A tryptophan surrounded by acidic side chains marks the binding site on this target, an acyl carrier protein from Gemmiger. The binder is a helical minibinder of 94 residues. All structures and binding effects described here come from computation, not experiment.

Target sequence: MQYNDLLEILAEQFDCEPDDLTEDTDLTEDLGADELDATELAWNVGEGIGREVPQEDMAACRTVGDVWRYICENTWHTAQGSF

Starting binder: SNAEADREIEELERRVSGAGGGEGARLRQELAKAIGRHAIRIIIQIARKLPPSEAVKQRALSLAQRVVELFPREDIPAMLRLLDELKRELAALN

Predicted complex (target, then binder):
């Protein structure tokens, strides 16, 4: 999964343009995310990395950069076919 | 949009019925993903049409967890039944 794939996921979910997103974009303050949005994001990220993502893990992410670091940390294993 | 998701699922269902072997298995996984994605979106839409409360939030999270639990089993009939129930609930709120 590439960084641009994450931007496309966020753009689709929050109805914005990928070009409007940066690593410092705040999910709550800039995009209006709440706990339900964290649930949807966990599903979409999990689809992308092939591994179940708990809602709590996405809820703990503050920025787009936080989500990307989570993705990087959770794709070092060969679990792409598991989800 | 909900209409686009419905068309995607109908197309995948058609393709699954016409395929076998490894292609059929791949298409079933794609169908399960599409159903799950659509179900999660509708759960959130329902929750957002109701007055905000802890009960509404917890119900939405519980329903999403059911989708997550059904997905690895690829129980397409169960996932479609859940999706149909959610679609009926959303329609009743409009």
């Amino acid at each position: 999964m590439q960084y641009n794939d994450l931007l496309e996921i966020l753009a689709e979910q929050f109805d914005c343009e990928p070009d409007d997103l940066t690593e410092d974009t705040d999910l709550t303050e800039d995009l209006g995310a709440d706990e339900l949005d964290a649930t949807e994001l966990a599903w979409n990220v999990g689809e992308g990395i092939g591994r179940e993502v708990p809602q709590e893990d996405m809820a703990a992410c503050r920025t787009v950069g936080d989500v990307w670091r989570y993705i990087c940390e959770n794709t070092w294993h060969t679990a792409q076919g598991s989800f | 949009s909900n209409a686009e998701a419905d068309r995607e699922i109908e197309e995948l269902e058609r393709r699954v019925s016409g395929a076998g072997g490894g292609e059929g298995a791949r298409l079933r996984q794609e169908l399960a993903k599409a159903i799950g994605r659509h179900a999660i979106r509708i759960i959130i839409q329902i929750a957002r049409k109701l007055p905000p409360s802890e009960a509404v939030k917890q119900r939405a999270l519980s329903l999403a967890q059911r989708v997550v639990e059904l997905f690895p089993r690829e129980d397409i009939p169960a996932m479609l039944r859940l999706l149909d129930e959610l679609k009926r609930e959303l329609a009743a709120l409009n």

The binder meets the target with its second and third helices. Its Ile40, Val67, Val68 and Phe71 gather around the target's tryptophan, Trp43, while Ile44 lies against target Leu36. Binder Arg37, Arg41, Arg48 and Lys57 form salt bridges with the surrounding acids. Each trial mutates the best design so far, and mutations are always in the binder.

Trial 1 makes Phe71Leu in helix 3, where the phenylalanine rests against target Trp43 and Phe83. The variant ranks lower and is set aside. Leucine still reaches both residues, so the difference may lie in how well a broad, flat ring fits against aromatic neighbours.

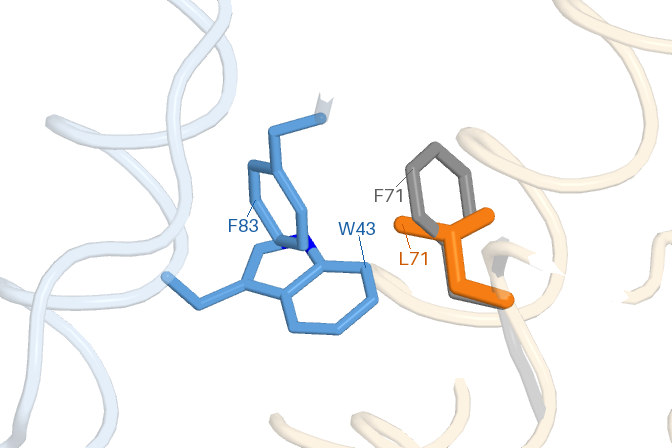
Phe71Leu beside target Trp43 and Phe83, with the old side chain in gray, the new one in orange and target residues in blue. Dashes in these pictures mark polar contacts in a single prediction; the text follows the consensus of the predictions, so the two can differ.

Trial 2 combines Ala3Glu, Val16Ala, Gln29Leu and Lys33Gln. The first two sit in helix 1, without lasting target contact. In helix 2, Gln29 hydrogen-bonds to the backbone of target Phe83, and Lys33 lies against target Glu47. The set is predicted to be beneficial, and all four are carried forward. Leu29 only grazes target Ser82, Gln33 stays against Glu47, and binder Arg37 now leans on Trp43. That added packing may help, but no single mutation can be credited.

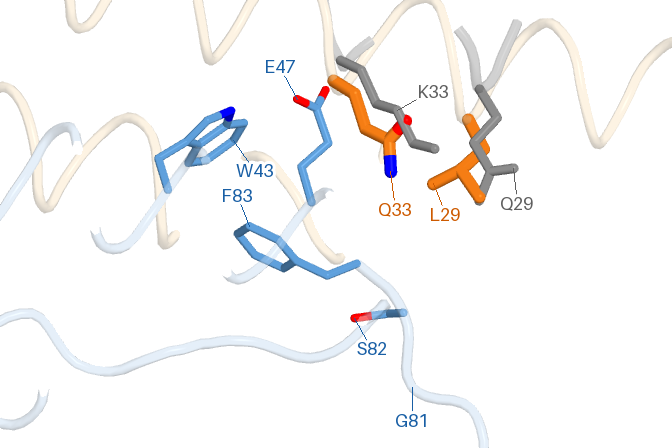
Lys33Gln and Gln29Leu, with target Trp43, Glu47, Ser82 and Phe83.

Trial 3 brings Gln33Glu, Arg37Tyr, Arg41Ile and Ala64Ser. On the target, Gln33 touches Glu47, Arg37 meets Trp43 and pairs with Glu47, Arg41 pairs with Glu12 and Glu40, and Ala64 brushes Thr39. This design is predicted to bind far worse. Tyr37 hydrogen-bonds to Glu40 and Ile41 rests against it, but the arginines' salt bridges are gone and Glu33 sits near the like-charged Glu47. A less positive face probably suits this acidic surface poorly.

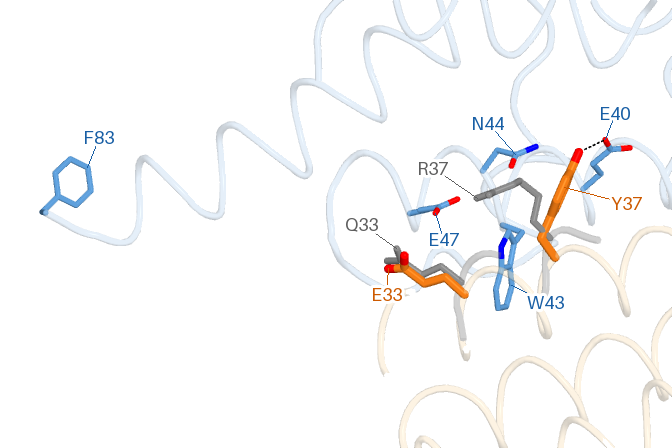
Arg37Tyr and Gln33Glu, with target Glu40, Trp43, Asn44 and Glu47.

Trial 4 introduces Arg41Glu, Ile44Thr, Arg48Gln and Lys57Arg. Arg41 bridges to target Glu12 and Glu40, Arg48 to Asp34 and Asp37, and Lys57 to Glu35, while Ile44 covers target Leu36 and Glu40. By the model, the variant is much less likely to bind. It has no reliable placement on the target, so new contacts cannot be read. Removing one positive charge and reversing another opposite these acids is a plausible cause.

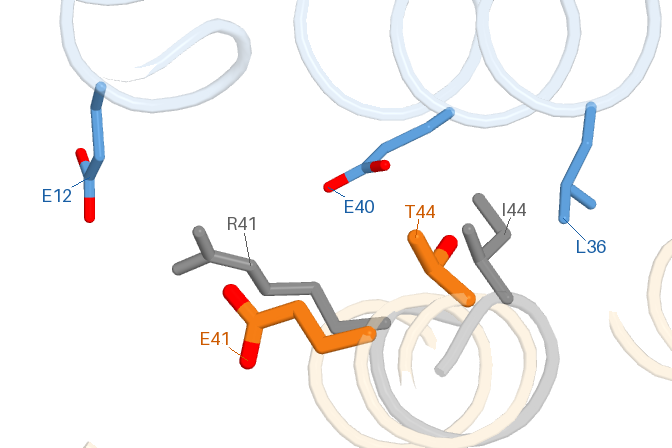
Ile44Thr and Arg41Glu, with target Glu12, Leu36 and Glu40.

In trial 5 the mutations are Leu29Ser, Gly36Ala, Lys57Arg and Val67Gln. Leu29 and Gly36 lightly touch target Ser82 and Trp43 respectively, Lys57 pairs with target Glu35, and Val67 sits against Trp43. The result ranks far lower, and the model cannot settle on a bound arrangement. Polar glutamine beside the tryptophan is one suspect, though the effects cannot be separated.

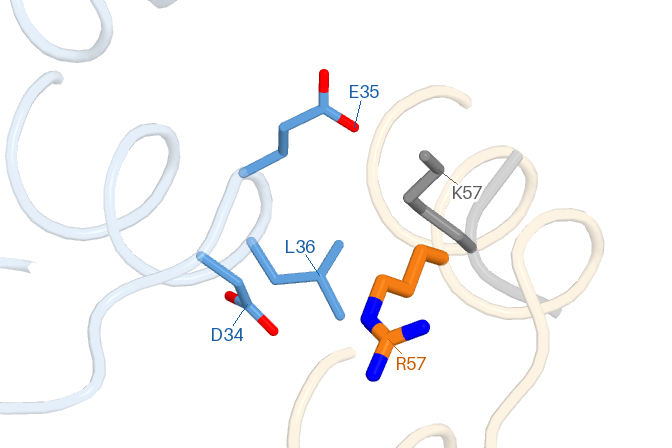
Lys57Arg near target Asp34, Glu35 and Leu36, with the variant laid onto the earlier design's pose.

Trial 6 makes only Arg41Asn, replacing the helix 2 partner of target Glu12 and Glu40. The mutation is predicted to be strongly deleterious. Asparagine manages a hydrogen bond to Glu40, but a short, neutral amide apparently cannot stand in for a long, positive side chain among carboxylates.

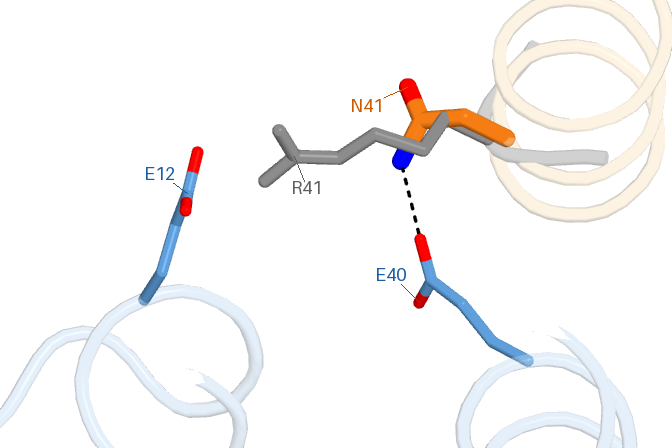
Arg41Asn, with target Glu12 and Glu40.

Trial 7 turns to Leu61Lys in helix 3, where the leucine nestles against target Leu36. Predicted binding is much worse. Lys61 forms a salt bridge with target Glu35, but its position no longer packs against Leu36, and binder Ala60 and Lys57 lose their packing on Leu36 and Glu35 respectively. Even on an acidic target, a new salt bridge seems a poor trade for this hydrophobic contact.

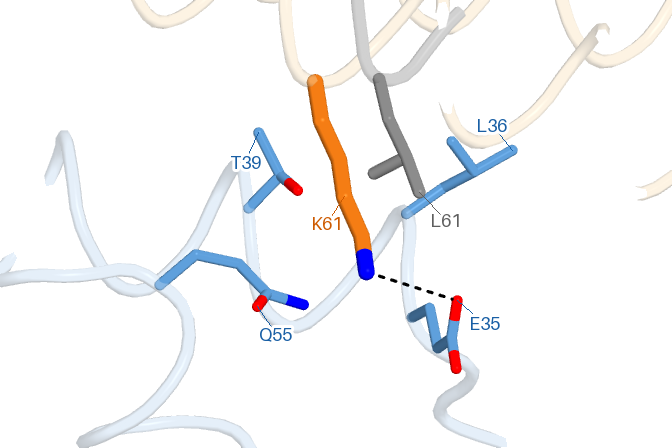
Leu61Lys, with target Glu35, Leu36, Thr39 and Gln55.

Trial 8, Ala64Gly, removes a helix 3 methyl group that just reaches target Thr39. The design ranks much lower. Glycine makes no lasting contact, and other interactions lapse: binder Arg37 with Trp43, Arg41 with Glu40, and Ala60 with Leu36. Glycine may loosen the helix or leave a gap that changes how the binder sits.

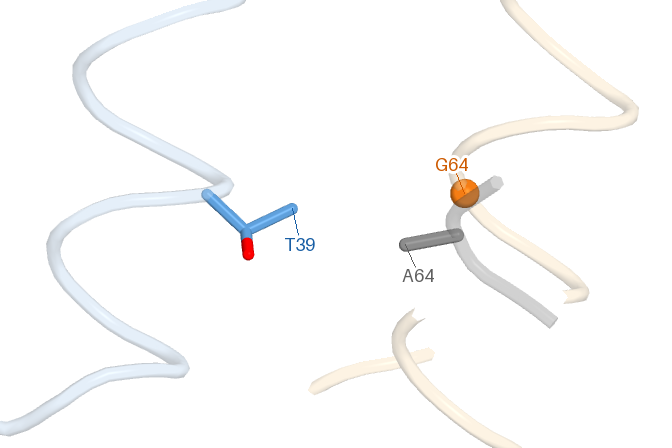
Ala64Gly, with target Thr39.

Trial 9 joins Gly36Trp, Arg41Tyr, Leu61His and Phe71Ile. On the target, Gly36 skims Trp43, Arg41 pairs with Glu12 and Glu40, Leu61 meets Leu36, and Phe71 contacts Trp43 and Phe83. The model finds this variant far less likely to bind. The binder shifts, with Trp36 against Trp43 and Glu47, and His61 also against Trp43. Tyr41 scarcely reaches Glu40, and Ile71 has no steady partner. The new rings presumably fail to repay the lost salt bridges and packing.

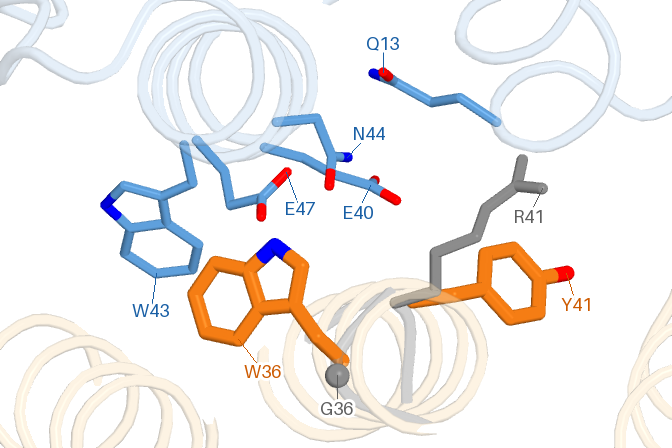
Gly36Trp and Arg41Tyr near target Glu40, Trp43 and Glu47, with the old binder laid onto the new pose.

Trial 10 is Ala32Gly, at a helix 2 position in faint contact with target Trp43. It ranks higher and becomes the best design so far. Glycine touches the tryptophan just as faintly, so the contacts do not explain the gain.

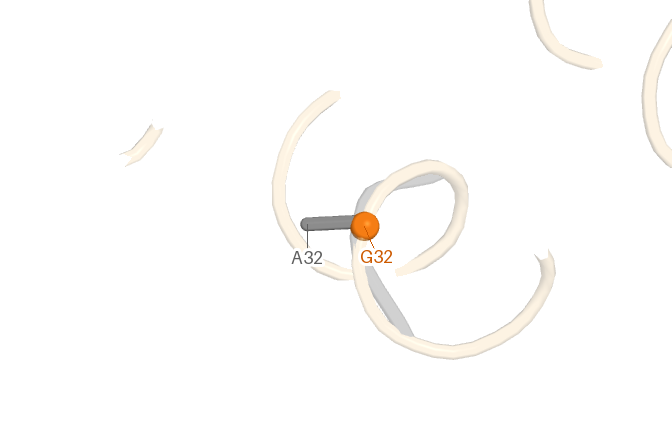
Ala32Gly, with no target residue close enough to be drawn.

Trial 11 applies Arg41Glu, Ile44Met, Lys57His and Leu61Asp. Here Arg41 pairs with target Glu12 and Lys57 with Glu35, while Ile44 touches target Leu36 and Glu40, and Leu61 also meets Leu36. Together the mutations are predicted to be highly deleterious, and no dependable complex emerges. The added carboxylates probably repel the acidic site, and aspartate is an unlikely partner for a leucine.

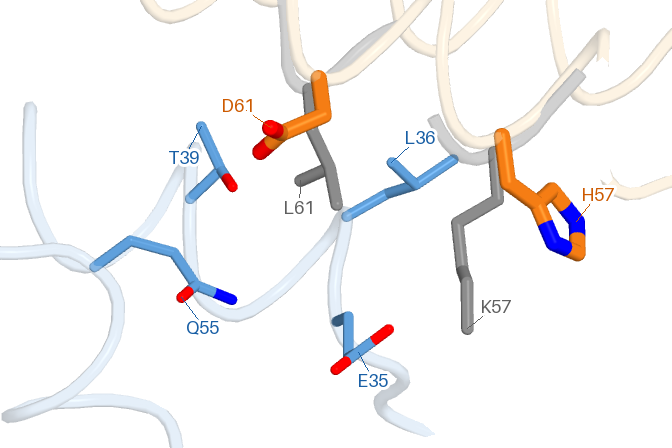
Lys57His and Leu61Asp near target Glu35, Leu36, Thr39 and Gln55, with the variant laid onto the earlier design's pose.

Trial 12 makes Val67Ala in helix 3, where valine presses against target Trp43. The variant is much less likely to bind, by the model, and its position on the target becomes uncertain. Alanine favors helices, so the likelier problem is lost nonpolar bulk against the indole ring. That reading also fits the glutamine of trial 5.

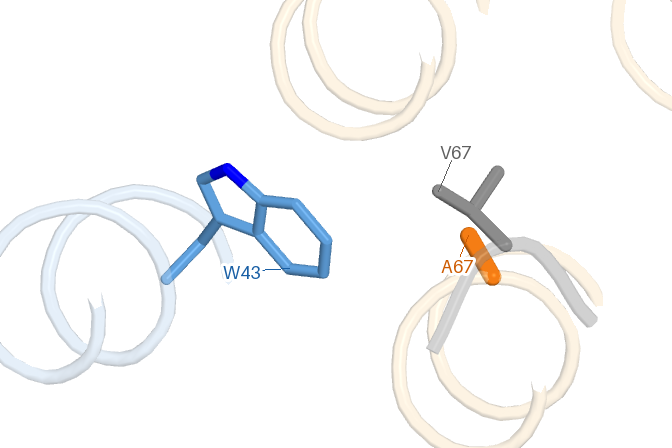
Val67Ala, with target Trp43.

Trial 13 takes Ile44Met alone, changing the helix 2 residue that lies across target Leu36 and Glu40. It ranks far lower. Methionine keeps Leu36 but touches target Thr39 instead of Glu40, while binder Arg37 comes off Trp43 and Ala60 off Leu36. Hydrophobicity is apparently not enough here, and isoleucine's compact, branched shape may seat the helices better.

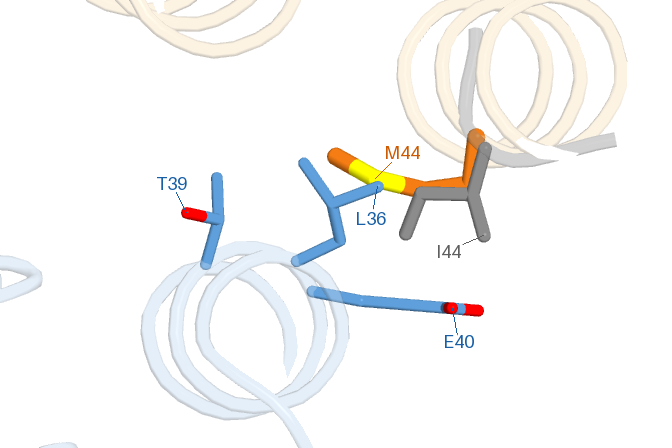
Ile44Met, with target Leu36, Thr39 and Glu40.

Trial 14 introduces Pro72Arg in helix 3, where proline has no persistent target contact. The design is predicted to bind better, and the mutation is kept. Arg72 forms a salt bridge with Glu52 in a target loop. Unlike Leu61Lys, this adds a charge pair without giving up a contact, which probably explains the gain, although removing proline might also help the helix.

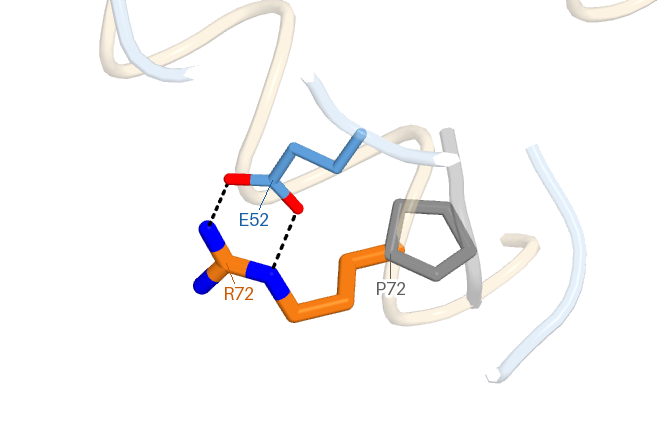
Pro72Arg, with target Glu52.

Trial 15, Leu61Asn, replaces the leucine that rests on target Leu36. The mutation is predicted to be deleterious. Asparagine hydrogen-bonds to target Glu35 and Thr39, but neither it nor binder Ala60 packs against Leu36. As with lysine, polar interactions seem not to make up for the nonpolar cover.

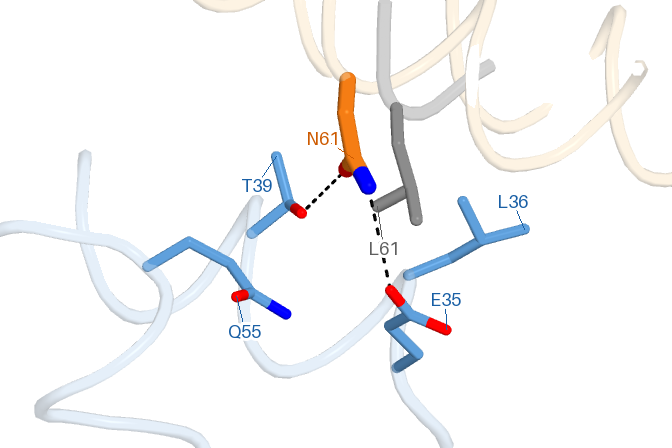
Leu61Asn, with target Glu35, Leu36, Thr39 and Gln55.

Trial 16 combines Ala47Gly, Lys57Leu, Val68Leu and Arg72Asp. On the target, Ala47 grazes Leu36, Lys57 pairs with Glu35, Val68 touches Trp43 and Glu52, and Arg72 pairs with Glu52. The combination ranks much lower. Gly47 and Leu68 keep the same neighbours, but Leu57 meets Glu35 without a salt bridge, and Asp72 puts negative charge beside Glu52. Packing also rearranges elsewhere. The charge changes are the likeliest cause, though neither is tested alone.

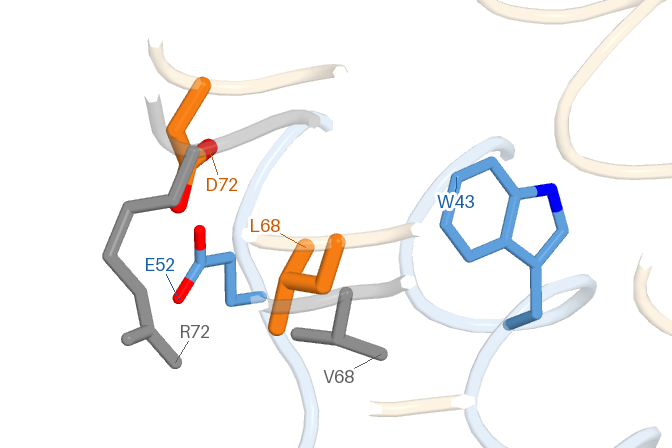
Val68Leu and Arg72Asp, with target Trp43 and Glu52.

Trial 17 makes Arg41Lys, where the arginine now pairs with target Glu40. The change is predicted to be neutral, and the best design so far keeps arginine. Lysine forms the same salt bridge, suggesting that positive charge on a long side chain matters more than the guanidinium group itself.

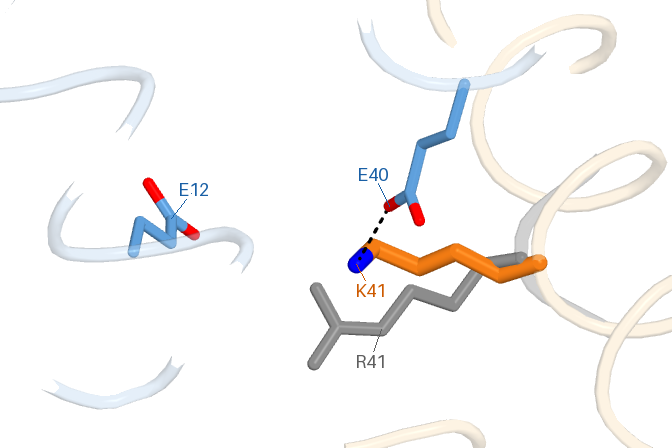
Arg41Lys, with target Glu12 and Glu40.

The overall best is the design from trial 14, which ranks far higher than the start. It carries Ala3Glu, Val16Ala, Gln29Leu, Ala32Gly, Lys33Gln and Pro72Arg.

Final binder: SNEEADREIEELERRASGAGGGEGARLRLELGQAIGRHAIRIIIQIARKLPPSEAVKQRALSLAQRVVELFRREDIPAMLRLLDELKRELAALN

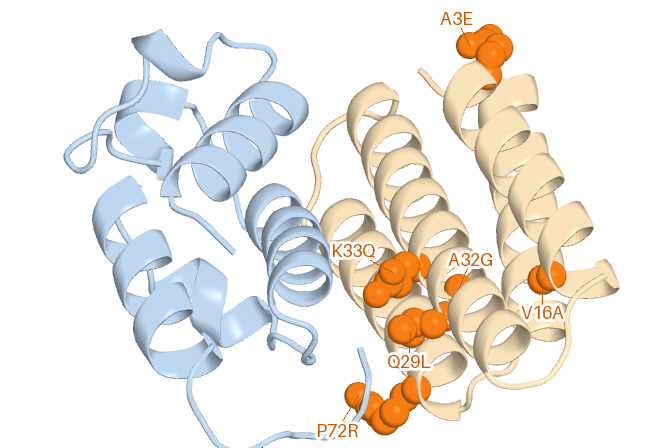
The whole final complex, with the target in pale blue, the binder in pale orange and side chains that differ from the start as orange spheres.

For this target, the predictions favor a closely fitted hydrophobic centre bordered by positive charge. Binder Ile40, Val67, Val68 and Phe71 surround target Trp43, while Ile44, Ala60 and Leu61 cover target Leu36. Size and shape count: the model prefers isoleucine to methionine at 44, alanine to glycine at 64, valine to alanine at 67 and phenylalanine to leucine at 71. It also prefers glycine at 32, for no evident reason.

Around that centre, the predictions favor long, basic side chains facing the target's acids: Arg37 for Glu47, arginine or lysine at 41 for Glu40, Arg48 for Asp34 and Asp37, Lys57 for Glu35, and Arg72 for Glu52. Single mutations support this at 41 and 72, while the rest relies on modelled contacts and combined mutations. The predictions argue against placing acidic residues opposite these carboxylates, trimming the side chains that pack on Trp43, or exchanging the nonpolar contact with Leu36 for a polar one, even when it brings a new salt bridge or hydrogen bond.